# Antibody Fv variants against Drosophila mRpL10

The target was large ribosomal subunit protein uL10m (mRpL10) from Drosophila melanogaster.

Target sequence: RGKINIQRPKAPHYERARVVAVTQPKYPELPKAKSCFKTRAERTQQQQENPYNEIIAREVRNWLDHSRLVAFFHLSSITADDIFRVRVQLHKQNLHLKSYGSKIIEQAVKNTRYEAIVPLFHSNHCIVFSPDPEKTAALLRIVRRVPQMVLLGGIVEETMLSRNQLVAYAQMPGLHAVQAQLVQTLSQAPGHLIQQLQAHQNSFVQVLDVHAKNQMNEETPKST

Starting Fv, with each chain numbered sequentially: VH: QVELVQSGAEVKKPGESLKISCKGSGYSFTDYWIGWVRQAPGKGLEWMGIIYPGDSDTRYSPSFQGQVTISADKSISTAYLQWSSLKASDTAMYYCARTYYDWGEFDYWGQGTLVTVSS VL: DIALTQPASVSGSPGQSITISCTGTSSDVGGYNYVSWYQQHPGKAPKLMIYDVSNRPSGVSNRFSGSKSGNTASLTISGLQAEDEADYYCSSYDSSSTPYVFGGGTKLTVL

Backbone model:
Amino acid sequence: RGKINIQRPKAPHYERARVVAVTQPKYPELPKAKSCFKTRAERTQQQQENPYNEIIAREVRNWLDHSRLVAFFHLSSITADDIFRVRVQLHKQNLHLKSYGSKIIEQAVKNTRYEAIVPLFHSNHCIVFSPDPEKTAALLRIVRRVPQMVLLGGIVEETMLSRNQLVAYAQMPGLHAVQAQLVQTLSQAPGHLIQQLQAHQNSFVQVLDVHAKNQMNEETPKST
Amino acid sequence: QVELVQSGAEVKKPGESLKISCKGSGYSFTDYWIGWVRQAPGKGLEWMGIIYPGDSDTRYSPSFQGQVTISADKSISTAYLQWSSLKASDTAMYYCARTYYDWGEFDYWGQGTLVTVSS
Amino acid sequence: DIALTQPASVSGSPGQSITISCTGTSSDVGGYNYVSWYQQHPGKAPKLMIYDVSNRPSGVSNRFSGSKSGNTASLTISGLQAEDEADYYCSSYDSSSTPYVFGGGTKLTVL
Repeated sequence: RGKINIQRPKAPHYERARVVAVTQPKYPELPKAKSCFKTRAERTQQQQENPYNEIIAREVRNWLDHSRLVAFFHLSSITADDIFRVRVQLHKQNLHLKSYGSKIIEQAVKNTRYEAIVPLFHSNHCIVFSPDPEKTAALLRIVRRVPQMVLLGGIVEETMLSRNQLVAYAQMPGLHAVQAQLVQTLSQAPGHLIQQLQAHQNSFVQVLDVHAKNQMNEETPKST
Repeated sequence: QVELVQSGAEVKKPGESLKISCKGSGYSFTDYWIGWVRQAPGKGLEWMGIIYPGDSDTRYSPSFQGQVTISADKSISTAYLQWSSLKASDTAMYYCARTYYDWGEFDYWGQGTLVTVSS
Repeated sequence: DIALTQPASVSGSPGQSITISCTGTSSDVGGYNYVSWYQQHPGKAPKLMIYDVSNRPSGVSNRFSGSKSGNTASLTISGLQAEDEADYYCSSYDSSSTPYVFGGGTKLTVL
């Protein structure tokens, strides 16, 4: 008989344990009889681990697909209290600190353009996701106080950037501020020149893209 | 330009309540922590506590836990420090100050609010 | 409980260099590079002069410099000027129950 008291003594576990005790074990939805074929029994053990890995890998894919900013860090030895404090501070800026096993990340990016990131996860690591690329400066400001998190690089608007490119990106003014400044500077110029500059906002983005292009062969000036 | 403007000096008697304010302008008020720092007459600086106005996450020094209440009203970009029952030992200058972190490194400070508590 | 120790006063003549010390423990100055220095003129709010041990905010004169060795941080003011006469406080992140601590302050007198 397994430990009936898995829900030992953590306050959150007690609340959940009350519900679970009424409703049974969370799952094994797989009937034993179907899974107990001898060769299948051995594979069922492996498959049961695999289903959890696939769920987590799907989570990683969803984060990668829906985040306009992704930053990769090497993580040195750090206390649980310190990393929790960093996670909370990042979350207040809509920056989501996550850690995943390297195998799970490999599964998540398999057959995608992001397979090149897998070597970054051979060591202890963490990833920061955000839907808002304007938060890159806030991210770097927060982690400058965390020497245990070493920036490796990132992805901005589906373009891979090295560490130095990401730092340079964080220092650039926002596109609307650059556009407003250009319009004011060129207010003495012909109107079609202003239109050409606005149509080529991607020249600003091309600077970022040139810096990122060495990695992914993504066609590059996606930002328009 | 970032500016923190505090409410004016207060003269109070022991046992009275008090709420002083700190209004921030020139920056995104909800993206920075506001800390409160006490300076008794002729003494040094003391970290009292800190609030994140964006979600009202509030932390206190153990020396001040239960002694004061730190709050914020983000709709008017204002942080508050309040006492329910003042003591003579609360006589001090009180500063609000801004930081990006949930501990310190205060880059902009209010002008201070002098609170005098005497019978 | 954990206070940073500073000398009560220091003095110097115009043009000299002076150094103000700030001694803590391994839970603050010794364990982290999050030491700051504040200047406070009489009747005014403190001003951040140094952060991260040795970095100057924009607009702070390069006559102010900071360093750290072990549990002791130092603020050095070179080319001392009359307007440098003020109180100086060090501060640090602290890993104990109060996450930010100040030193007791040092009164700098320019002779």

All structures and effects described here were computed from models of the binding interface, not measured.

## 1. Heavy Tyr100 and Tyr101

Substituting phenylalanine in place of heavy Tyr100 and leucine in place of heavy Tyr101 greatly enhanced predicted affinity. The starting Fv had no reliable binding pose, whereas this variant settled both CDR-H3 residues against the target's helices. Heavy Phe100 formed a backbone hydrogen bond to target Gln89 and lay against target Gln93, Ala138, Arg141 and Ile142, while heavy Leu101 met target Gln89, Ile142 and Arg145. Less polar side chains probably suited the surface around target Ile142, although neither swap could be credited alone. The variant became the parent sequence.

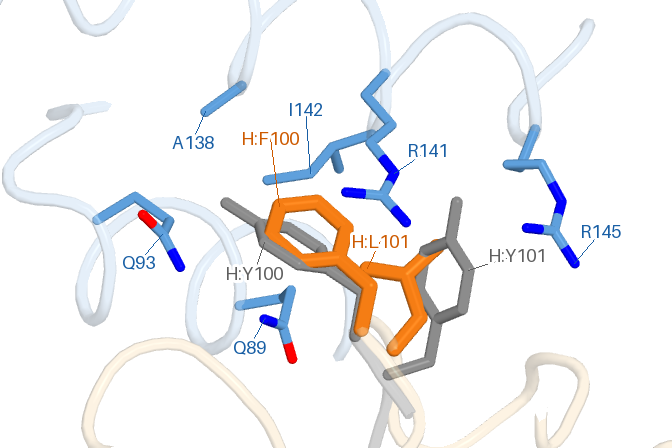
Heavy Phe100 and Leu101 (orange) in place of the tyrosines (gray), with the old binder overlaid on the new pose, near target Gln89, Arg141, Ile142 and Arg145 (blue). Each close-up shows one of several predicted models, with close polar atoms joined by dashes; the text counts only contacts that most of the models share.

## 2. Light Ser96

What tyrosine in place of light Ser96 produced was probably weaker predicted binding. Neither residue at this CDR-L3 position touched the target consistently. Elsewhere, heavy Tyr52 and Trp103 gained hydrogen bonds, while packing was lost between heavy Tyr32 and target Arg141 and between light Asp52 and target Arg145. These mixed changes offered no clear explanation, and the parent sequence was retained.

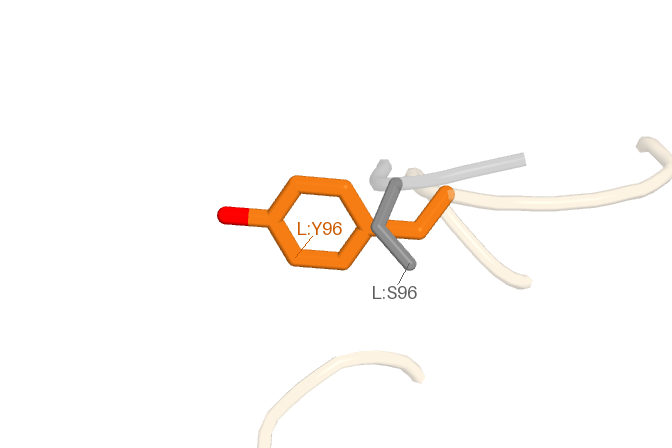
Tyrosine in place of light Ser96, with no target residue near enough to draw.

## 3. Heavy Gly104 and Tyr108

Isoleucine in place of heavy Gly104, with glutamine in place of heavy Tyr108, left the modelled interaction essentially alone. The glycine had only grazed target Arg145, and neither new residue held a contact. Heavy Asp102 gained a salt bridge to target Arg85, perhaps offset by heavy Trp103 losing its packing against target Arg85 and Gln89. Neither swap was kept.

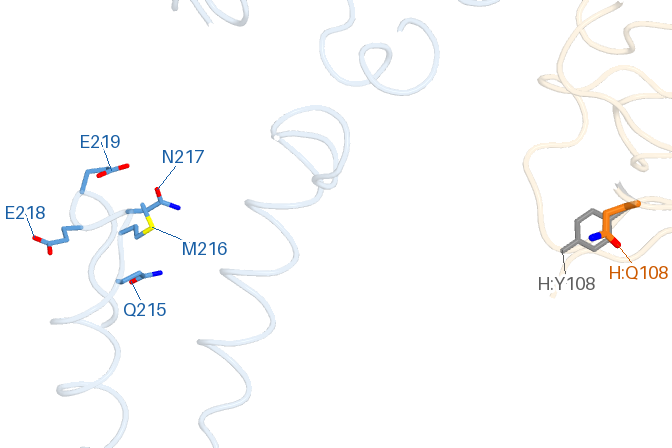
Glutamine in place of heavy Tyr108, with target residues Gln215 to Glu219.

## 4. Heavy Arg59, Phe100 and Leu101

Tyrosines in place of heavy Arg59, Phe100 and Leu101 were predicted to weaken binding severely. Heavy Arg59 in CDR-H2 had made no lasting contact, but the other two residues had covered target Ile142. With the original tyrosines restored, the Fv again lacked a reliable pose, suggesting that the reversions were responsible. The parent sequence stood.

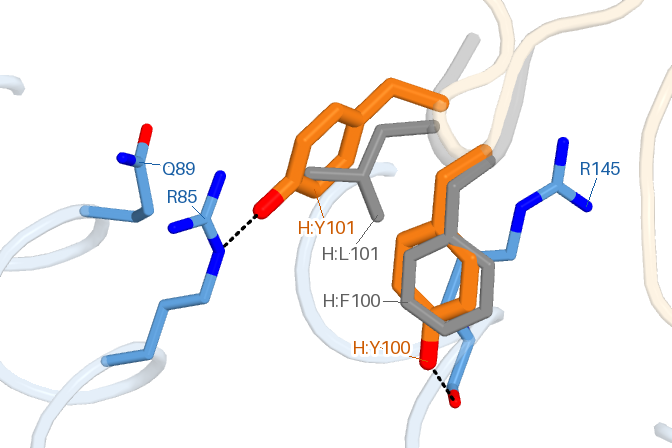
Tyrosines in place of heavy Phe100 and Leu101, with the old binder overlaid on the new pose, near target Arg85, Gln89 and Arg145.

## 5. Heavy Asp102 and light Ser96

For tyrosines in place of heavy Asp102 and light Ser96, the prediction was better binding. The aspartate had only brushed target Arg85 and Gln89, whereas heavy Tyr102 rested against that arginine, plausibly because a ring offers a broad surface to its long side chain. Light Tyr96 had no stable contact. The pose shifted, and heavy Phe100 left target Ala138. The light swap had not helped alone, which pointed to heavy Tyr102 or the combination. Both entered the parent sequence.

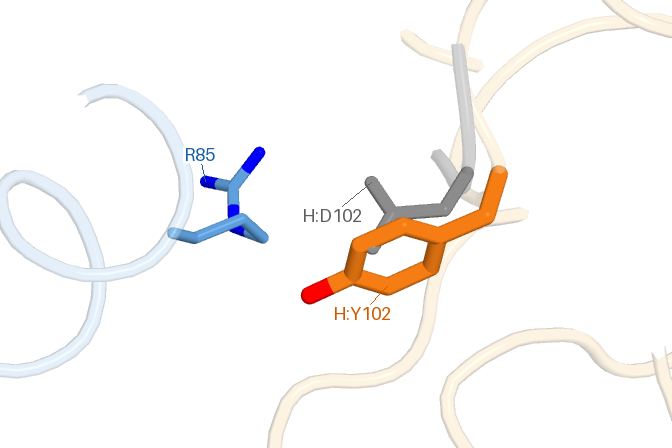
Tyrosine in place of heavy Asp102, with the old binder overlaid on the new pose, beside target Arg85.

## 6. Heavy Glu105

Substituting aspartate in place of heavy Glu105 was roughly neutral for predicted affinity. The shorter CDR-H3 side chain preserved the salt bridge to target Arg145, suggesting that either acid could serve, although light Tyr93 lost a hydrogen bond to target Arg85. The parent sequence kept glutamate.

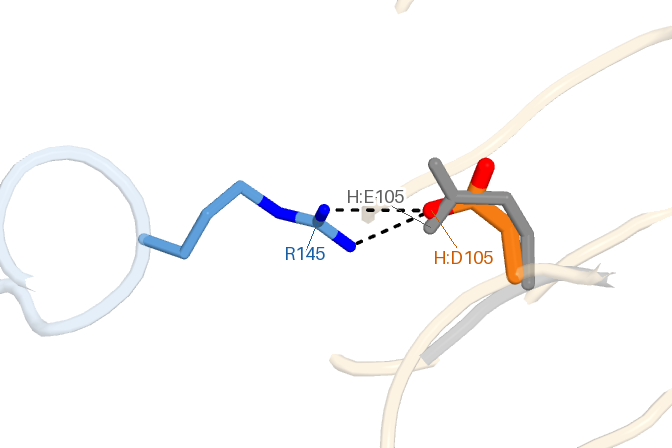
Aspartate in place of heavy Glu105, beside target Arg145.

## 7. Heavy Glu105 and light Tyr100

Aspartate in place of heavy Glu105 and phenylalanine in place of light Tyr100 produced essentially unaltered binding in the model. The salt bridge to target Arg145 survived again, and neither light-chain ring engaged the target. In a shifted pose, heavy Arg59 and Pro62 reached target Lys3 and Arg1, respectively, but the first pairing brought like charges together, and light Asp52 lost its packing against target Arg145. The swaps were not carried forward.

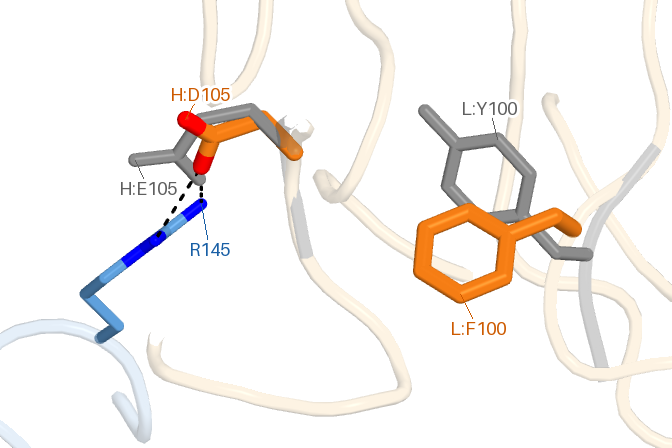
Aspartate in place of heavy Glu105 and phenylalanine in place of light Tyr100, with the old binder overlaid on the new pose and target Arg145 drawn.

## 8. Heavy Asp57 and Phe100

Glutamine in place of heavy Asp57, with threonine in place of heavy Phe100, greatly weakened the predicted interaction. No dependable pose remained. The CDR-H2 aspartate had formed a salt bridge with target Lys92, which neutral glutamine cannot do, and threonine was probably too small to replace the ring against target Arg141 and Ile142. Either loss could have been responsible, and both swaps were discarded.

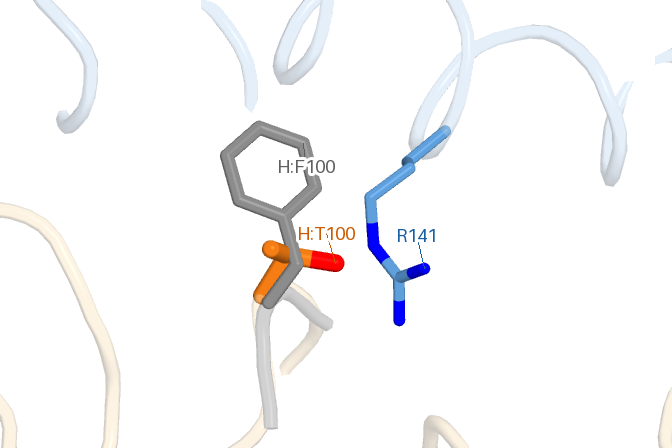
Threonine in place of heavy Phe100, with the old binder overlaid on the new pose, near target Arg141.

## 9. Light Asp94

Threonine in place of light Asp94 was predicted to leave binding about the same. This CDR-L3 position had no persistent contact before or after, so removing its charge apparently cost nothing. The parent sequence was unchanged.

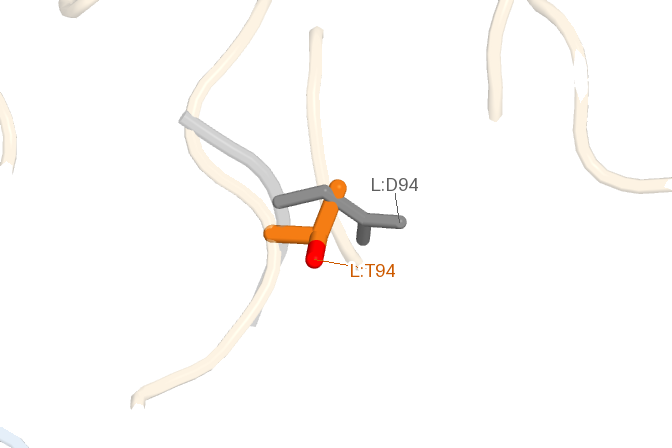
Threonine in place of light Asp94, with no target residue near enough to draw.

## 10. Heavy Thr99 and light Asp94

For serine in place of heavy Thr99 and threonine in place of light Asp94, the prediction was slightly better binding. Neither position engaged the target before or after, so contacts did not explain the gain. Because the light swap had been neutral alone, heavy Ser99 or the pairing may have subtly adjusted the loops. This variant became the parent sequence.

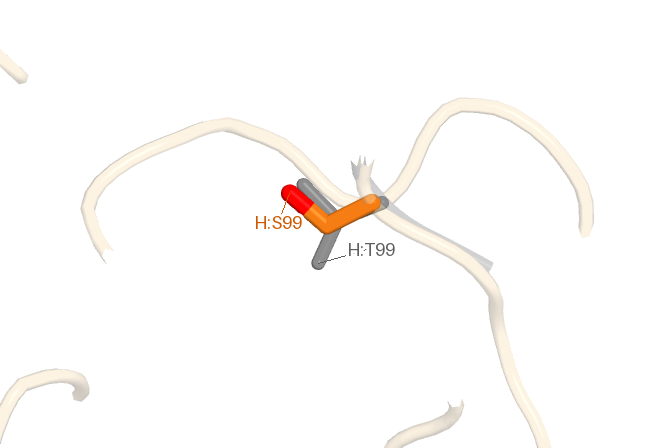
Serine in place of heavy Thr99, with no target residue near enough to draw.

## 11. Heavy Thr30, light Val29 and light Thr98

Substituting aspartate in place of heavy Thr30, isoleucine in place of light Val29 and aspartate in place of light Thr98 slightly reduced predicted affinity. These positions, in CDR-H1, CDR-L1 and CDR-L3, held no contacts in either form. Heavy Trp103 lost its packing against target Ile142, a possible indirect cost. The variant was set aside.

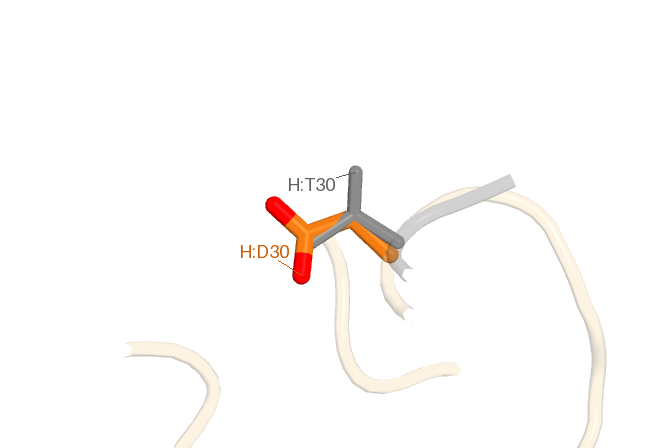
Aspartate in place of heavy Thr30, with no target residue near enough to draw.

## 12. Light Val29, Ser36 and Thr98

Isoleucine in place of light Val29, asparagine in place of light Ser36 and aspartate in place of light Thr98 produced little change in computed binding. None of the old or new residues made a stable target contact. Two swaps were shared with variant 11, which hinted, without proof, that heavy Asp30 had caused that small decline. The parent sequence was retained.

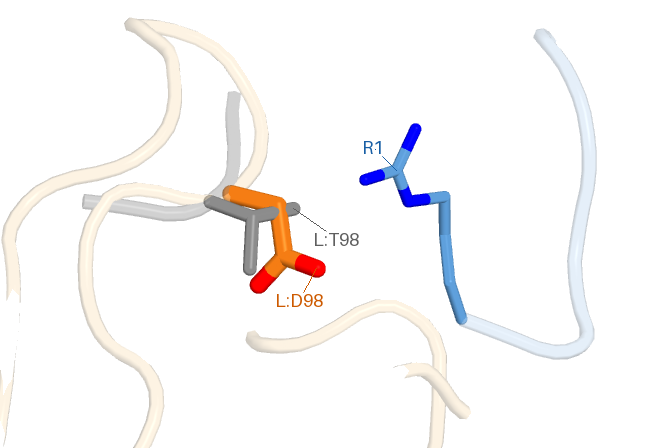
Aspartate in place of light Thr98, with the old binder overlaid on the new pose, near target Arg1.

## 13. Heavy Phe100, heavy Trp103 and light Tyr93

Alanine in place of heavy Phe100, arginine in place of heavy Trp103 and tryptophan in place of light Tyr93 sharply weakened the modelled interaction. The Fv could no longer be placed reliably. Heavy Trp103 had spanned target Arg85, Val86, Gln89, Ile142 and Val146, and light Tyr93 had leaned on target Arg85. Removing two heavy-chain rings and adding positive charge near target arginines were plausible causes, but the effects were inseparable. No swap was kept.

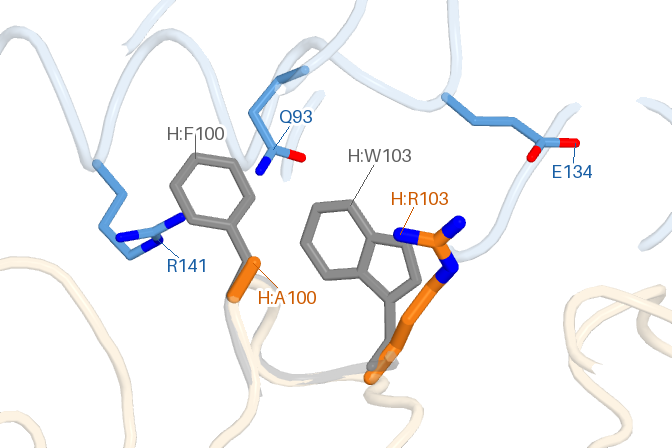
Alanine in place of heavy Phe100 and arginine in place of heavy Trp103, with the old binder overlaid on the new pose, near target Gln93, Glu134 and Arg141.

## 14. Heavy Phe100

Aspartate in place of heavy Phe100 was predicted to weaken binding greatly. In a shifted pose, the aspartate still touched target Arg141 and formed salt bridges with target Arg145 and Lys222, but the contact with target Ile142 and the backbone hydrogen bond to target Gln89 disappeared. Heavy Trp103 also came away from target Ile142 and Val146. The new charge pairs, including one between heavy Asp31 and target Lys135, apparently could not replace the nonpolar packing. The swap was rejected.

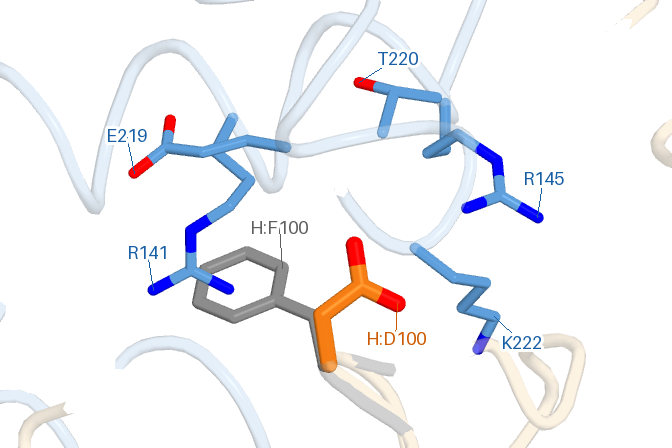
Aspartate in place of heavy Phe100, with the old binder overlaid on the new pose, near target Arg141, Arg145 and Lys222.

## Resulting design and target preferences

Variant 10 was the best overall, with a confidently modelled interface and far better predicted binding than the start. It carried heavy Ser99, Phe100, Leu101 and Tyr102, and light Thr94 and Tyr96.

Final sequence: VH: QVELVQSGAEVKKPGESLKISCKGSGYSFTDYWIGWVRQAPGKGLEWMGIIYPGDSDTRYSPSFQGQVTISADKSISTAYLQWSSLKASDTAMYYCARSFLYWGEFDYWGQGTLVTVSS VL: DIALTQPASVSGSPGQSITISCTGTSSDVGGYNYVSWYQQHPGKAPKLMIYDVSNRPSGVSNRFSGSKSGNTASLTISGLQAEDEADYYCSSYTSYSTPYVFGGGTKLTVL

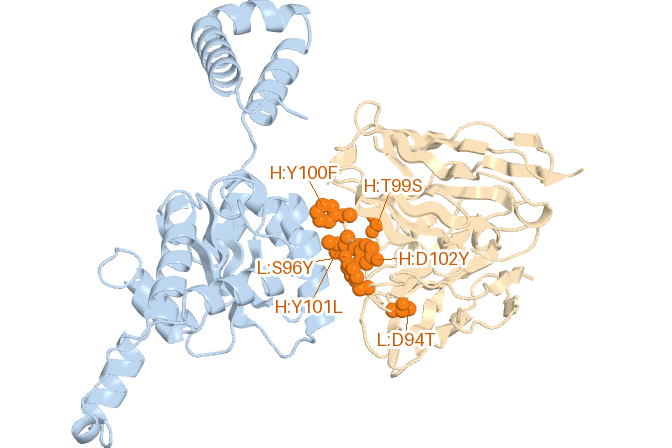
The final complex, with the target pale blue, the binder pale orange and side chains that differ from the start as orange spheres.

The predictions favored a nonpolar CDR-H3 core, with heavy Phe100, Leu101 and Trp103 gathered around target Ile142, and the backbones of heavy Phe100 and Tyr102 hydrogen-bonded to target Gln89. Around this core, acids met basic residues: heavy Asp55 and Asp57 paired with target Lys92, while light Asp52 and either acid at heavy 105 paired with target Arg145. Aromatic residues lined the rim, including heavy Trp33 and Tyr52 against target Lys92 and, in the final model, light Tyr93 and Tyr96 against target Arg85.

The predictions disfavored the tyrosine pair at heavy 100 and 101 and aspartate at heavy 100. Small residues at heavy 100, glutamine at heavy 57 and arginine at heavy 103 also appeared best avoided, although each was tested only alongside other swaps. Despite the site's many positive charges, the models favored keeping the center hydrophobic and placing acids at its edge.